# Designing a minibinder for CheY

The target is the chemotaxis protein CheY from Novipirellula.

Target sequence: MTHPAPYTVGRDPASSRGVPASSRGVIVIADDDPALRNVLRFTMQRIGFAVEGFGDGQPTLERLRRGGVDLLITDHQMPRCSGVELLQRMVADESIDNVPTILCTAKGLELDTRNLASKFDLLSIVLKPFSPRKLGEFVSRSLASVTPSC

Starting binder sequence: SEEEEAAADNPLFRPFLRQDPAALVRAIRAMSREDAKRYIEKMFELIEDLLEILEEMAAAGEVTEEERRYIRRVLLEHRRAIEELAREYFQ

Predicted structure:
């Protein structure tokens, strides 16, 4: 049995208002750390985004090929497929539309971060450690044109 | 205990639950002074946010009360260690 306990909620938090909170747009999170991935998922969901999380670059690419993704948040330090490798595969894949991307990374050389931003036209590079709440605020501002629909 | 082991396996907070505060302090002391100061500030922001997120997750039923209490204790232990370190770096 899982730890967290089975989630038992008598009511869907958004059901009483008619517009699901998840309709603000779709965020894909790629991070091999399940704890950070789930904190980010919760953070983005509570401000109204639909969130899909993946621990590896290949399933992330497969999801991106299906379209309908408004933002990718990817960690760089993934052991099987780094965030940079994921970005390279995205750019090389003609079936993937340009998806705004935030790259999360541990502190590295400043030259390396400027090179990455220029090469991949990233929306932002976020250095660890970072505040999930402040990242959610940035995402909210960056995707402000996405409105809930009825 | 079994309750603490279950909370330590909670995937939402595992990095803090699996790392004692002394290990974090040693990692910070290995940095340059400028990098350590920036890292300490960012760690305060992160810990404060995680404390708030934990309460919100508990209210949403995503963690049990036992998990909430344990995770909160661990986060506060890390905050205290960083506060002590900050007094050294930001005098």
């Amino acid at each position: 049995m899982t730890h967290p306990a089975p989630y038992t909620v008598g009511r869907d938090p958004a059901s009483s208002r008619g517009v699901p909170a998840s309709s603000r747009g779709v965020i894909v999170i790629a991070d091999d750390d399940p704890a950070l991935r789930n904190v980010l998922r919760f953070t983005m969901q509570r401000i109204g985004f639909a969130v899909e999380g993946f621990g590896d670059g290949q399933p992330t690419l497969e999801r991106l090929r299906r379209g309908g993704v408004d933002l990718l948040i990817t960690d760089h330090q993934m052991p099987r497929c780094s965030g940079v490798e994921l970005l390279q595969r995205m750019v090389a894949d003609e079936s993937i539309d340009n998806v705004p991307t935030i790259l999360c990374t541990a502190k590295g050389l400043e030259l390396d971060t400027r090179n990455l931003a220029s090469k991949f036209d990233l929306l932002s590079i976020v250095l660890k450690p970072f505040s999930p709440r402040k990242l959610g605020e940035f995402v909210s501002r960056s995707l402000a044109s996405v409105t809930p629909s009825c | 205990s079994e309750e603490e082991e279950a909370a330590a396996d909670n995937p939402l907070f595992r990095p803090f639950l699996r790392q004692d505060p002394a290990a974090l302090v040693r990692a910070i002391r290995a940095m340059s002074r400028e990098d350590a100061k920036r890292y300490i500030e960012k760690m305060f922001e992160l810990i404060e946010d995680l404390l708030e997120i934990l309460e919100e997750m508990a209210a949403a039923g995503e963690v049990t009360e036992e998990e909430r209490r344990y995770i909160r204790r661990v986060l506060l232990e890390h905050r205290r260690a960083i506060e002590e370190l900050a007094r050294e770096y930001f005098q």

All structures and binding effects here are computed predictions, not laboratory measurements.

1. What does D20S do to the starting binder, our first baseline? D20 sits in a loop, with no lasting target contact. The mutant underperforms in silico. S20 finds no partner either, so the contacts do not explain the result.

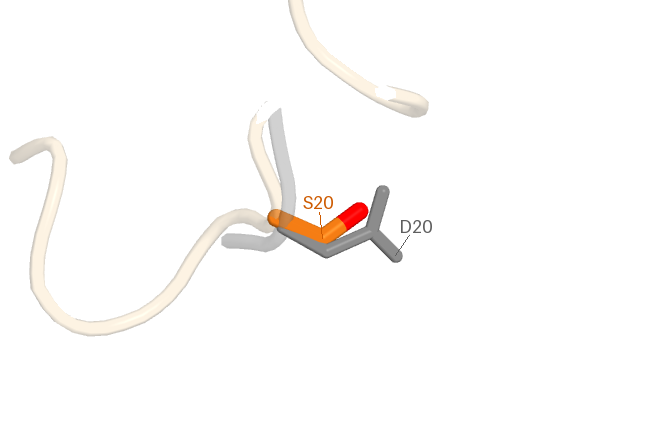
D20S with no target residue close enough to draw; in all close-ups, old side chains are gray, new ones orange and target residues blue. The close-ups each come from a single predicted structure, whose polar contacts are dashed; the text follows the consensus of the predictions, so the two can differ.

2. How does L12Q fare? The binder's L12 is another loop residue without a stable partner. Predicted affinity is higher, and this mutant becomes the baseline. The binder repositions, and Q12 forms a backbone-to-backbone hydrogen bond with target A35. Since that bond uses no side chain, glutamine probably helps indirectly, perhaps by changing how the loop lies.

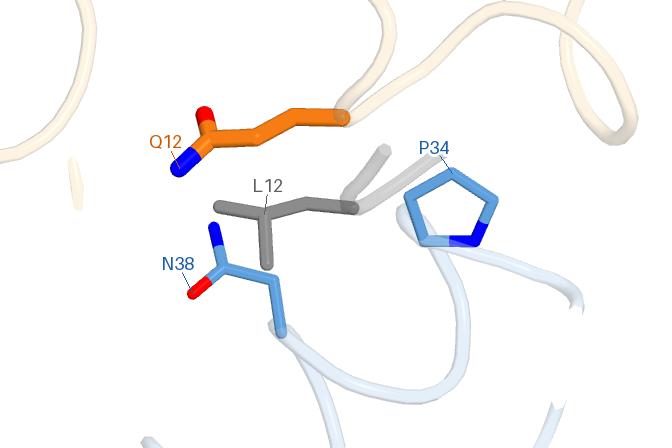
L12Q beside target P34 and N38.

3. What happens when F16M, D35I and I53Y come together? Loop residue F16 has no regular partner. On binder helix 2, D35 forms a salt bridge with target K107, and I53 rests against target V39, F42 and P132. The calculation strongly disfavors the mutant and cannot place it reliably. Lost charge pairing or crowding by tyrosine could be responsible, but neither is tested alone.

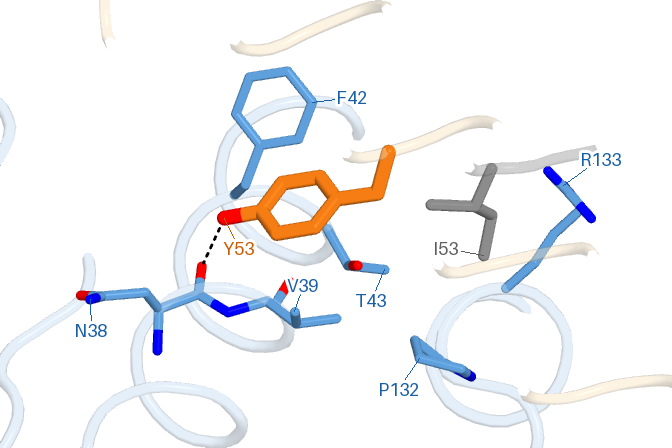
I53Y among target V39, F42, P132 and their neighbors.

4. What about E45Q, D49A and E62D? On helix 2, E45 touches target S131 and pairs with K134, while D49 hydrogen-bonds to target S131 and the R133 backbone, pairs with R133 and touches P132. Loop residue E62 meets target R41 and F42. Predicted affinity is far lower, with no trustworthy binding arrangement. Removing acids that face a basic patch is a plausible cause, though shortening E62 may contribute.

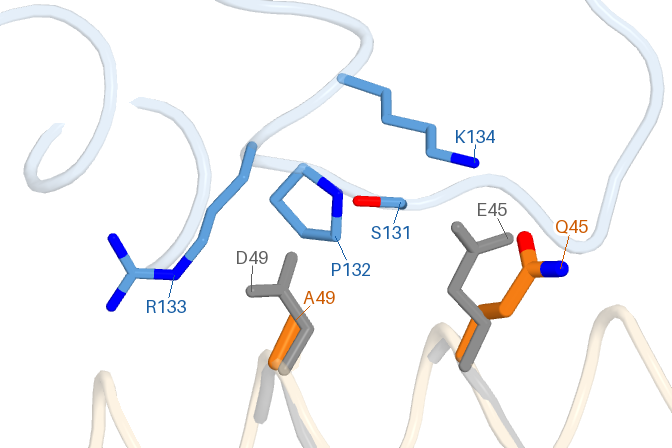
D49A and E45Q modelled on the earlier pose, near target S131, P132, R133 and K134.

5. How does E45Y do on its own? It replaces the acid that lies against target S131 and forms a salt bridge with K134. The modelled interface deteriorates sharply. Y45 only grazes K134, suggesting that a neutral ring cannot stand in for the negative charge.

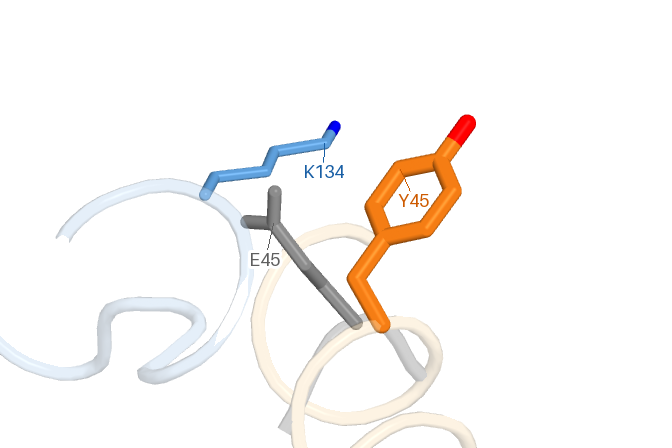
E45Y beside target K134.

6. And E45R? The same partner of target S131 and K134 now becomes positive. This mutant is far inferior by the score. R45 holds no target contact, the binder moves, and its I53 loses target F42. Both swaps at position 45 remove the salt bridge, which is probably their shared cost.

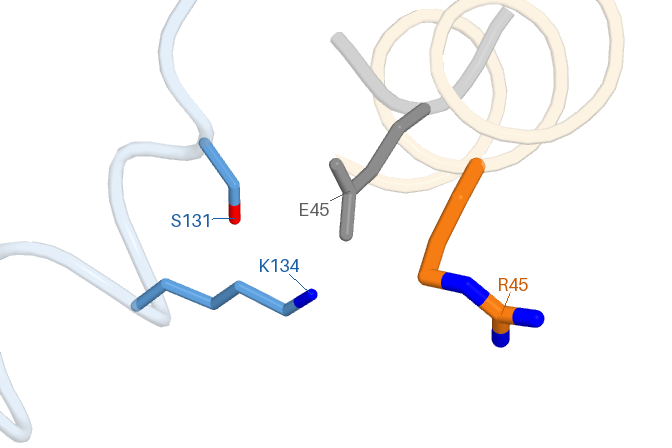
E45R near target S131 and K134.

7. What follows from F16W, R38Y and E62R? F16 lacks a stable partner, R38 on helix 2 sits near the like-charged target K107, and E62 pairs with target R41 while touching F42. The calculation disfavors the combination. W16 stays unengaged, Y38 lies against target K107 and L127, and R62 keeps F42 but loses the salt bridge. Binder E45 and I53 also lose packing with target K134 and V39, respectively. These losses may outweigh any relief from repulsion at position 38.

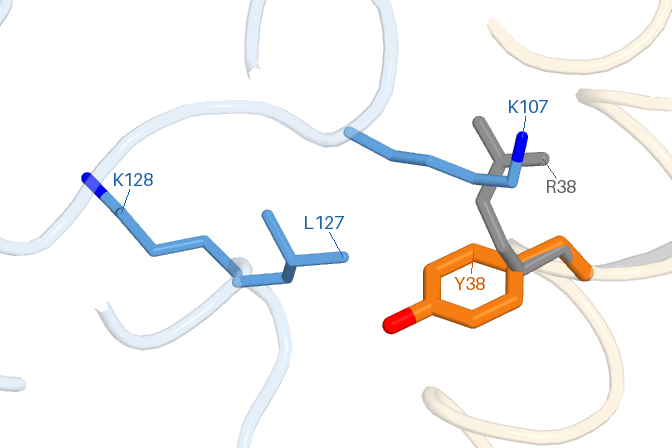
R38Y near target K107, L127 and K128.

8. How do F13E, E56D and L76E fare together? Loop residue F13 brushes target A35, E56 on helix 2 meets target F42 and R46, and L76 on helix 3 has no regular target contact. The mutant outperforms the baseline in silico and replaces it. D56 retains F42 and the R46 salt bridge, while neither new glutamate engages the target. Added negative charge may suit this basic surface, but no single swap can be credited.

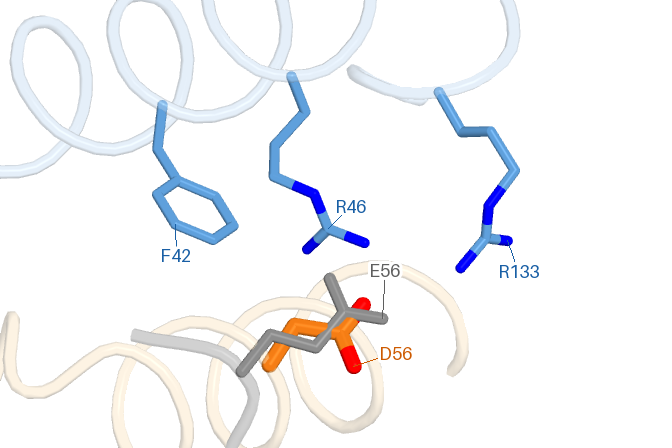
E56D with target F42, R46 and R133.

9. What do E13Y, F16V and V25A bring? In this baseline, F16 leans on target L36, whereas E13 in the loop and V25 on helix 1 have no lasting partners. Predicted affinity is lower. The binder resettles, and none of the new residues holds the target. Valine may be too short to reach L36, although the other swaps could also matter.

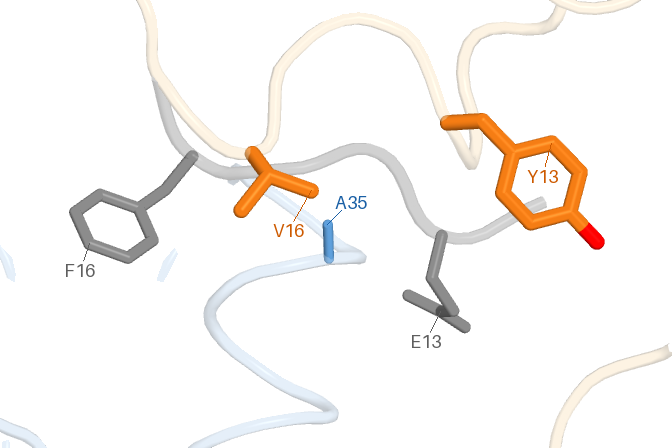
E13Y and F16V near target A35.

10. What is the effect of F16M, E45R and E52P? F16 touches target L36, E45 meets target S131 and K134, and E52 on helix 2 pairs with target R133. The modelled interface deteriorates. M16 keeps L36, but R45 faces the like-charged K134 and P52 loses its partner. The binder shifts, parting its L46 from target P132. Lost salt bridges and a proline straining the helix are both plausible causes.

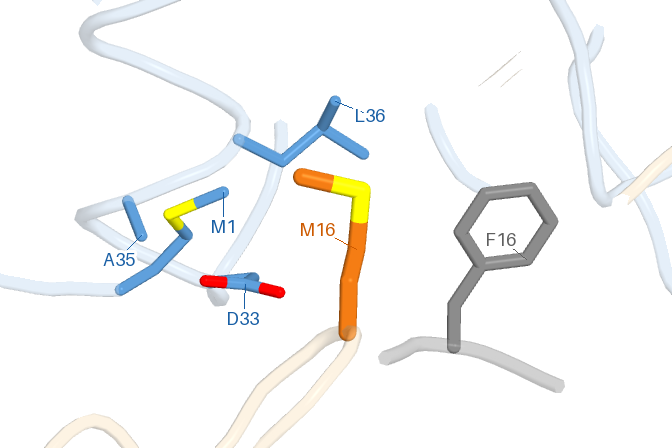
F16M near target D33, A35 and L36.

11. How does the conservative swap M57L turn out? M57, on helix 2, rests against target F42. The mutant is inferior by the score. L57 still touches F42, but the binder sits differently, hinting that flexible methionine fits here more easily than branched leucine.

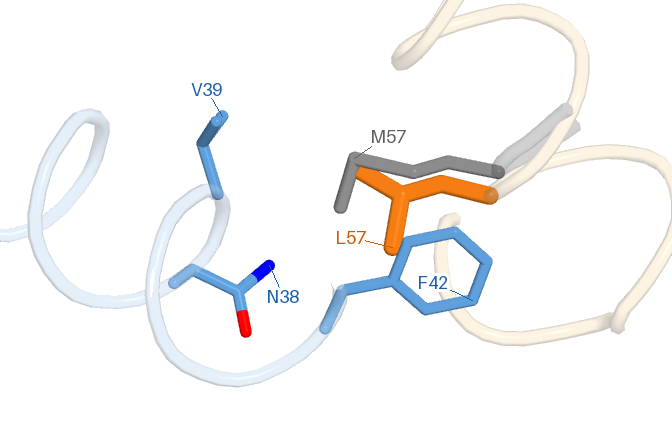
M57L beside target N38, V39 and F42.

12. What does P15L do in the binder's loop? P15 only skims target A35. Predicted affinity is about the same, and the baseline stays. L15 touches target L36 and makes a backbone hydrogen bond to target D33. Proline's loss may free the loop enough to offset these contacts.

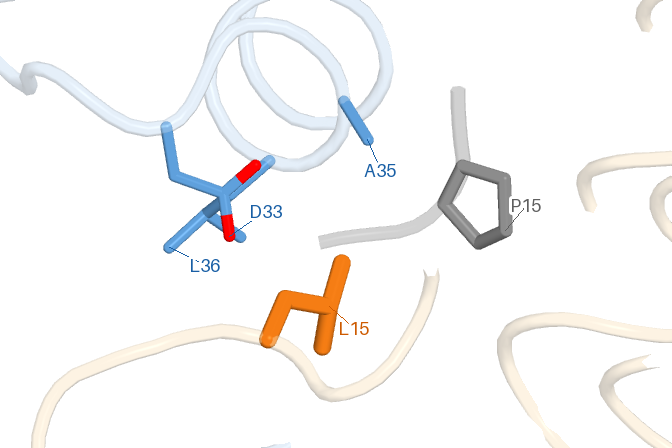
P15L near target D33, A35 and L36.

13. What about R18P, further along the loop? R18 has no persistent target contact. The calculation shows no real preference, so the swap is not kept. The binder moves, but P18 also stays unengaged, suggesting that this side chain contributes little to the interface.

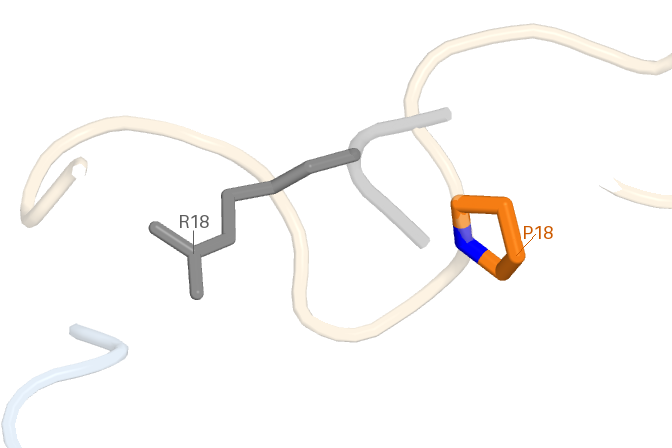
R18P, with no target residue close enough to draw.

14. How does M43Y fare? M43, on helix 2, lies against target P129. The modelled interface improves, making this the baseline. Y43 keeps P129, and other binder residues gain contacts: the F16 backbone hydrogen-bonds to target D33, L17 meets target A35, and M57 reaches target N38. Aromatic rings often stack well on proline, which may help seat the whole binder.

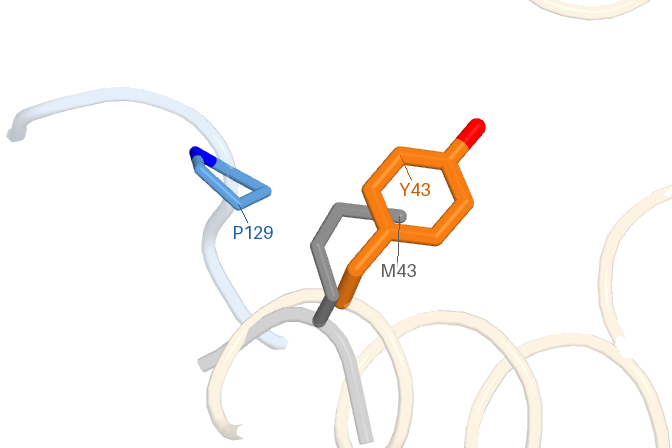
M43Y beside target P129.

15. What does P15L do with Y43 in place? P15 now rests on target D33. This time the mutant underperforms in silico. L15 touches target L36 and the binder shifts: L17 loses target A35, while D49 loses target P132 and its bond to the R133 backbone. A swap's effect evidently can depend on its background, and proline may now help hold the loop in position.

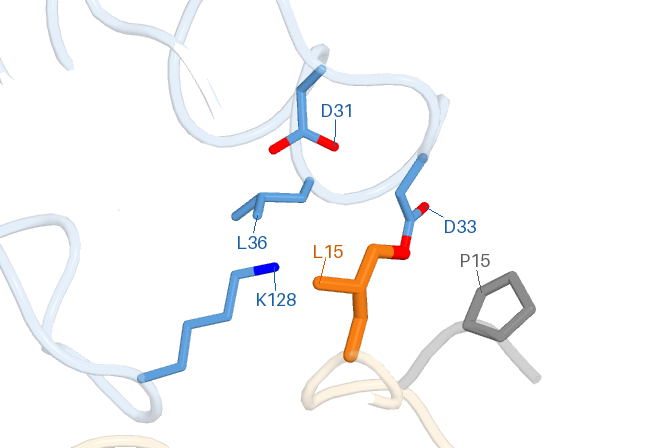
P15L near target D31, D33, L36 and K128.

16. And P15E? This swap puts an acid in place of the proline touching target D33. Predicted affinity is much lower. E15 hardly reaches D33, the binder moves, D49 loses its bond to the target R133 backbone, and I53 leaves target F42. Repulsion from the acidic D33 may add to the cost of losing proline.

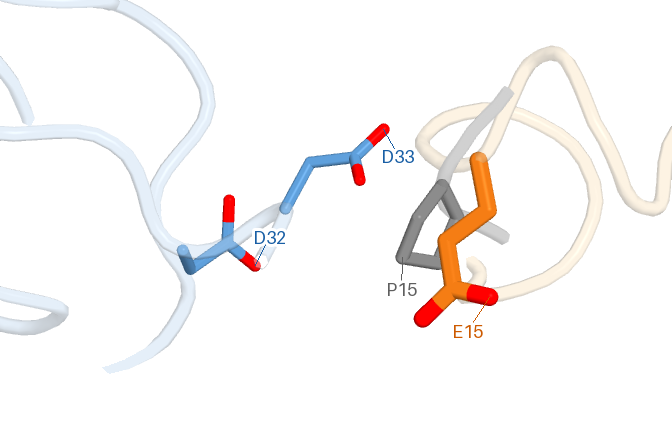
P15E near target D32 and D33.

The best design is mutant 14, which carries L12Q, F13E, M43Y, E56D and L76E. The calculation favors it greatly over the start and models its interface with confidence.

Final binder sequence: SEEEEAAADNPQERPFLRQDPAALVRAIRAMSREDAKRYIEKYFELIEDLLEILEDMAAAGEVTEEERRYIRRVLEEHRRAIEELAREYFQ

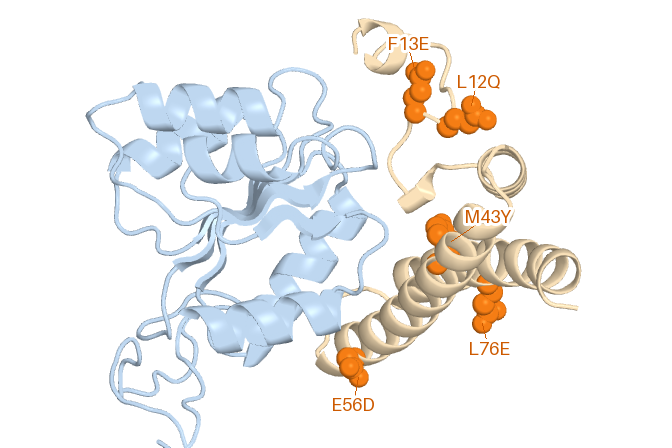
The final complex, with the target pale blue, the binder pale orange and side chains that differ from the start as orange spheres.

What does this target want from a binder? The predictions favor an interface carried by helix 2, with hydrophobic side chains bordered by acids. Binder Y39, K42, Y43 and L46 cover target P129, with tyrosine preferred over methionine at 43. Binder L50, I53, M57 and A60 cover the patch around target V39 and F42, with methionine preferred over leucine at 57.

Among the acids, binder E45 pairs with target K134, D49 and E52 with R133, D56 with R46, and E62 with R41. The evidence is clearest for E45, since the others change only in combinations. In the loop, the predictions favor keeping Q12, with P15, F16 and L17 lying along target D33 and A35. They argue against removing or reversing the charge at 45, and against replacing P15 once Y43 is present, especially with glutamate.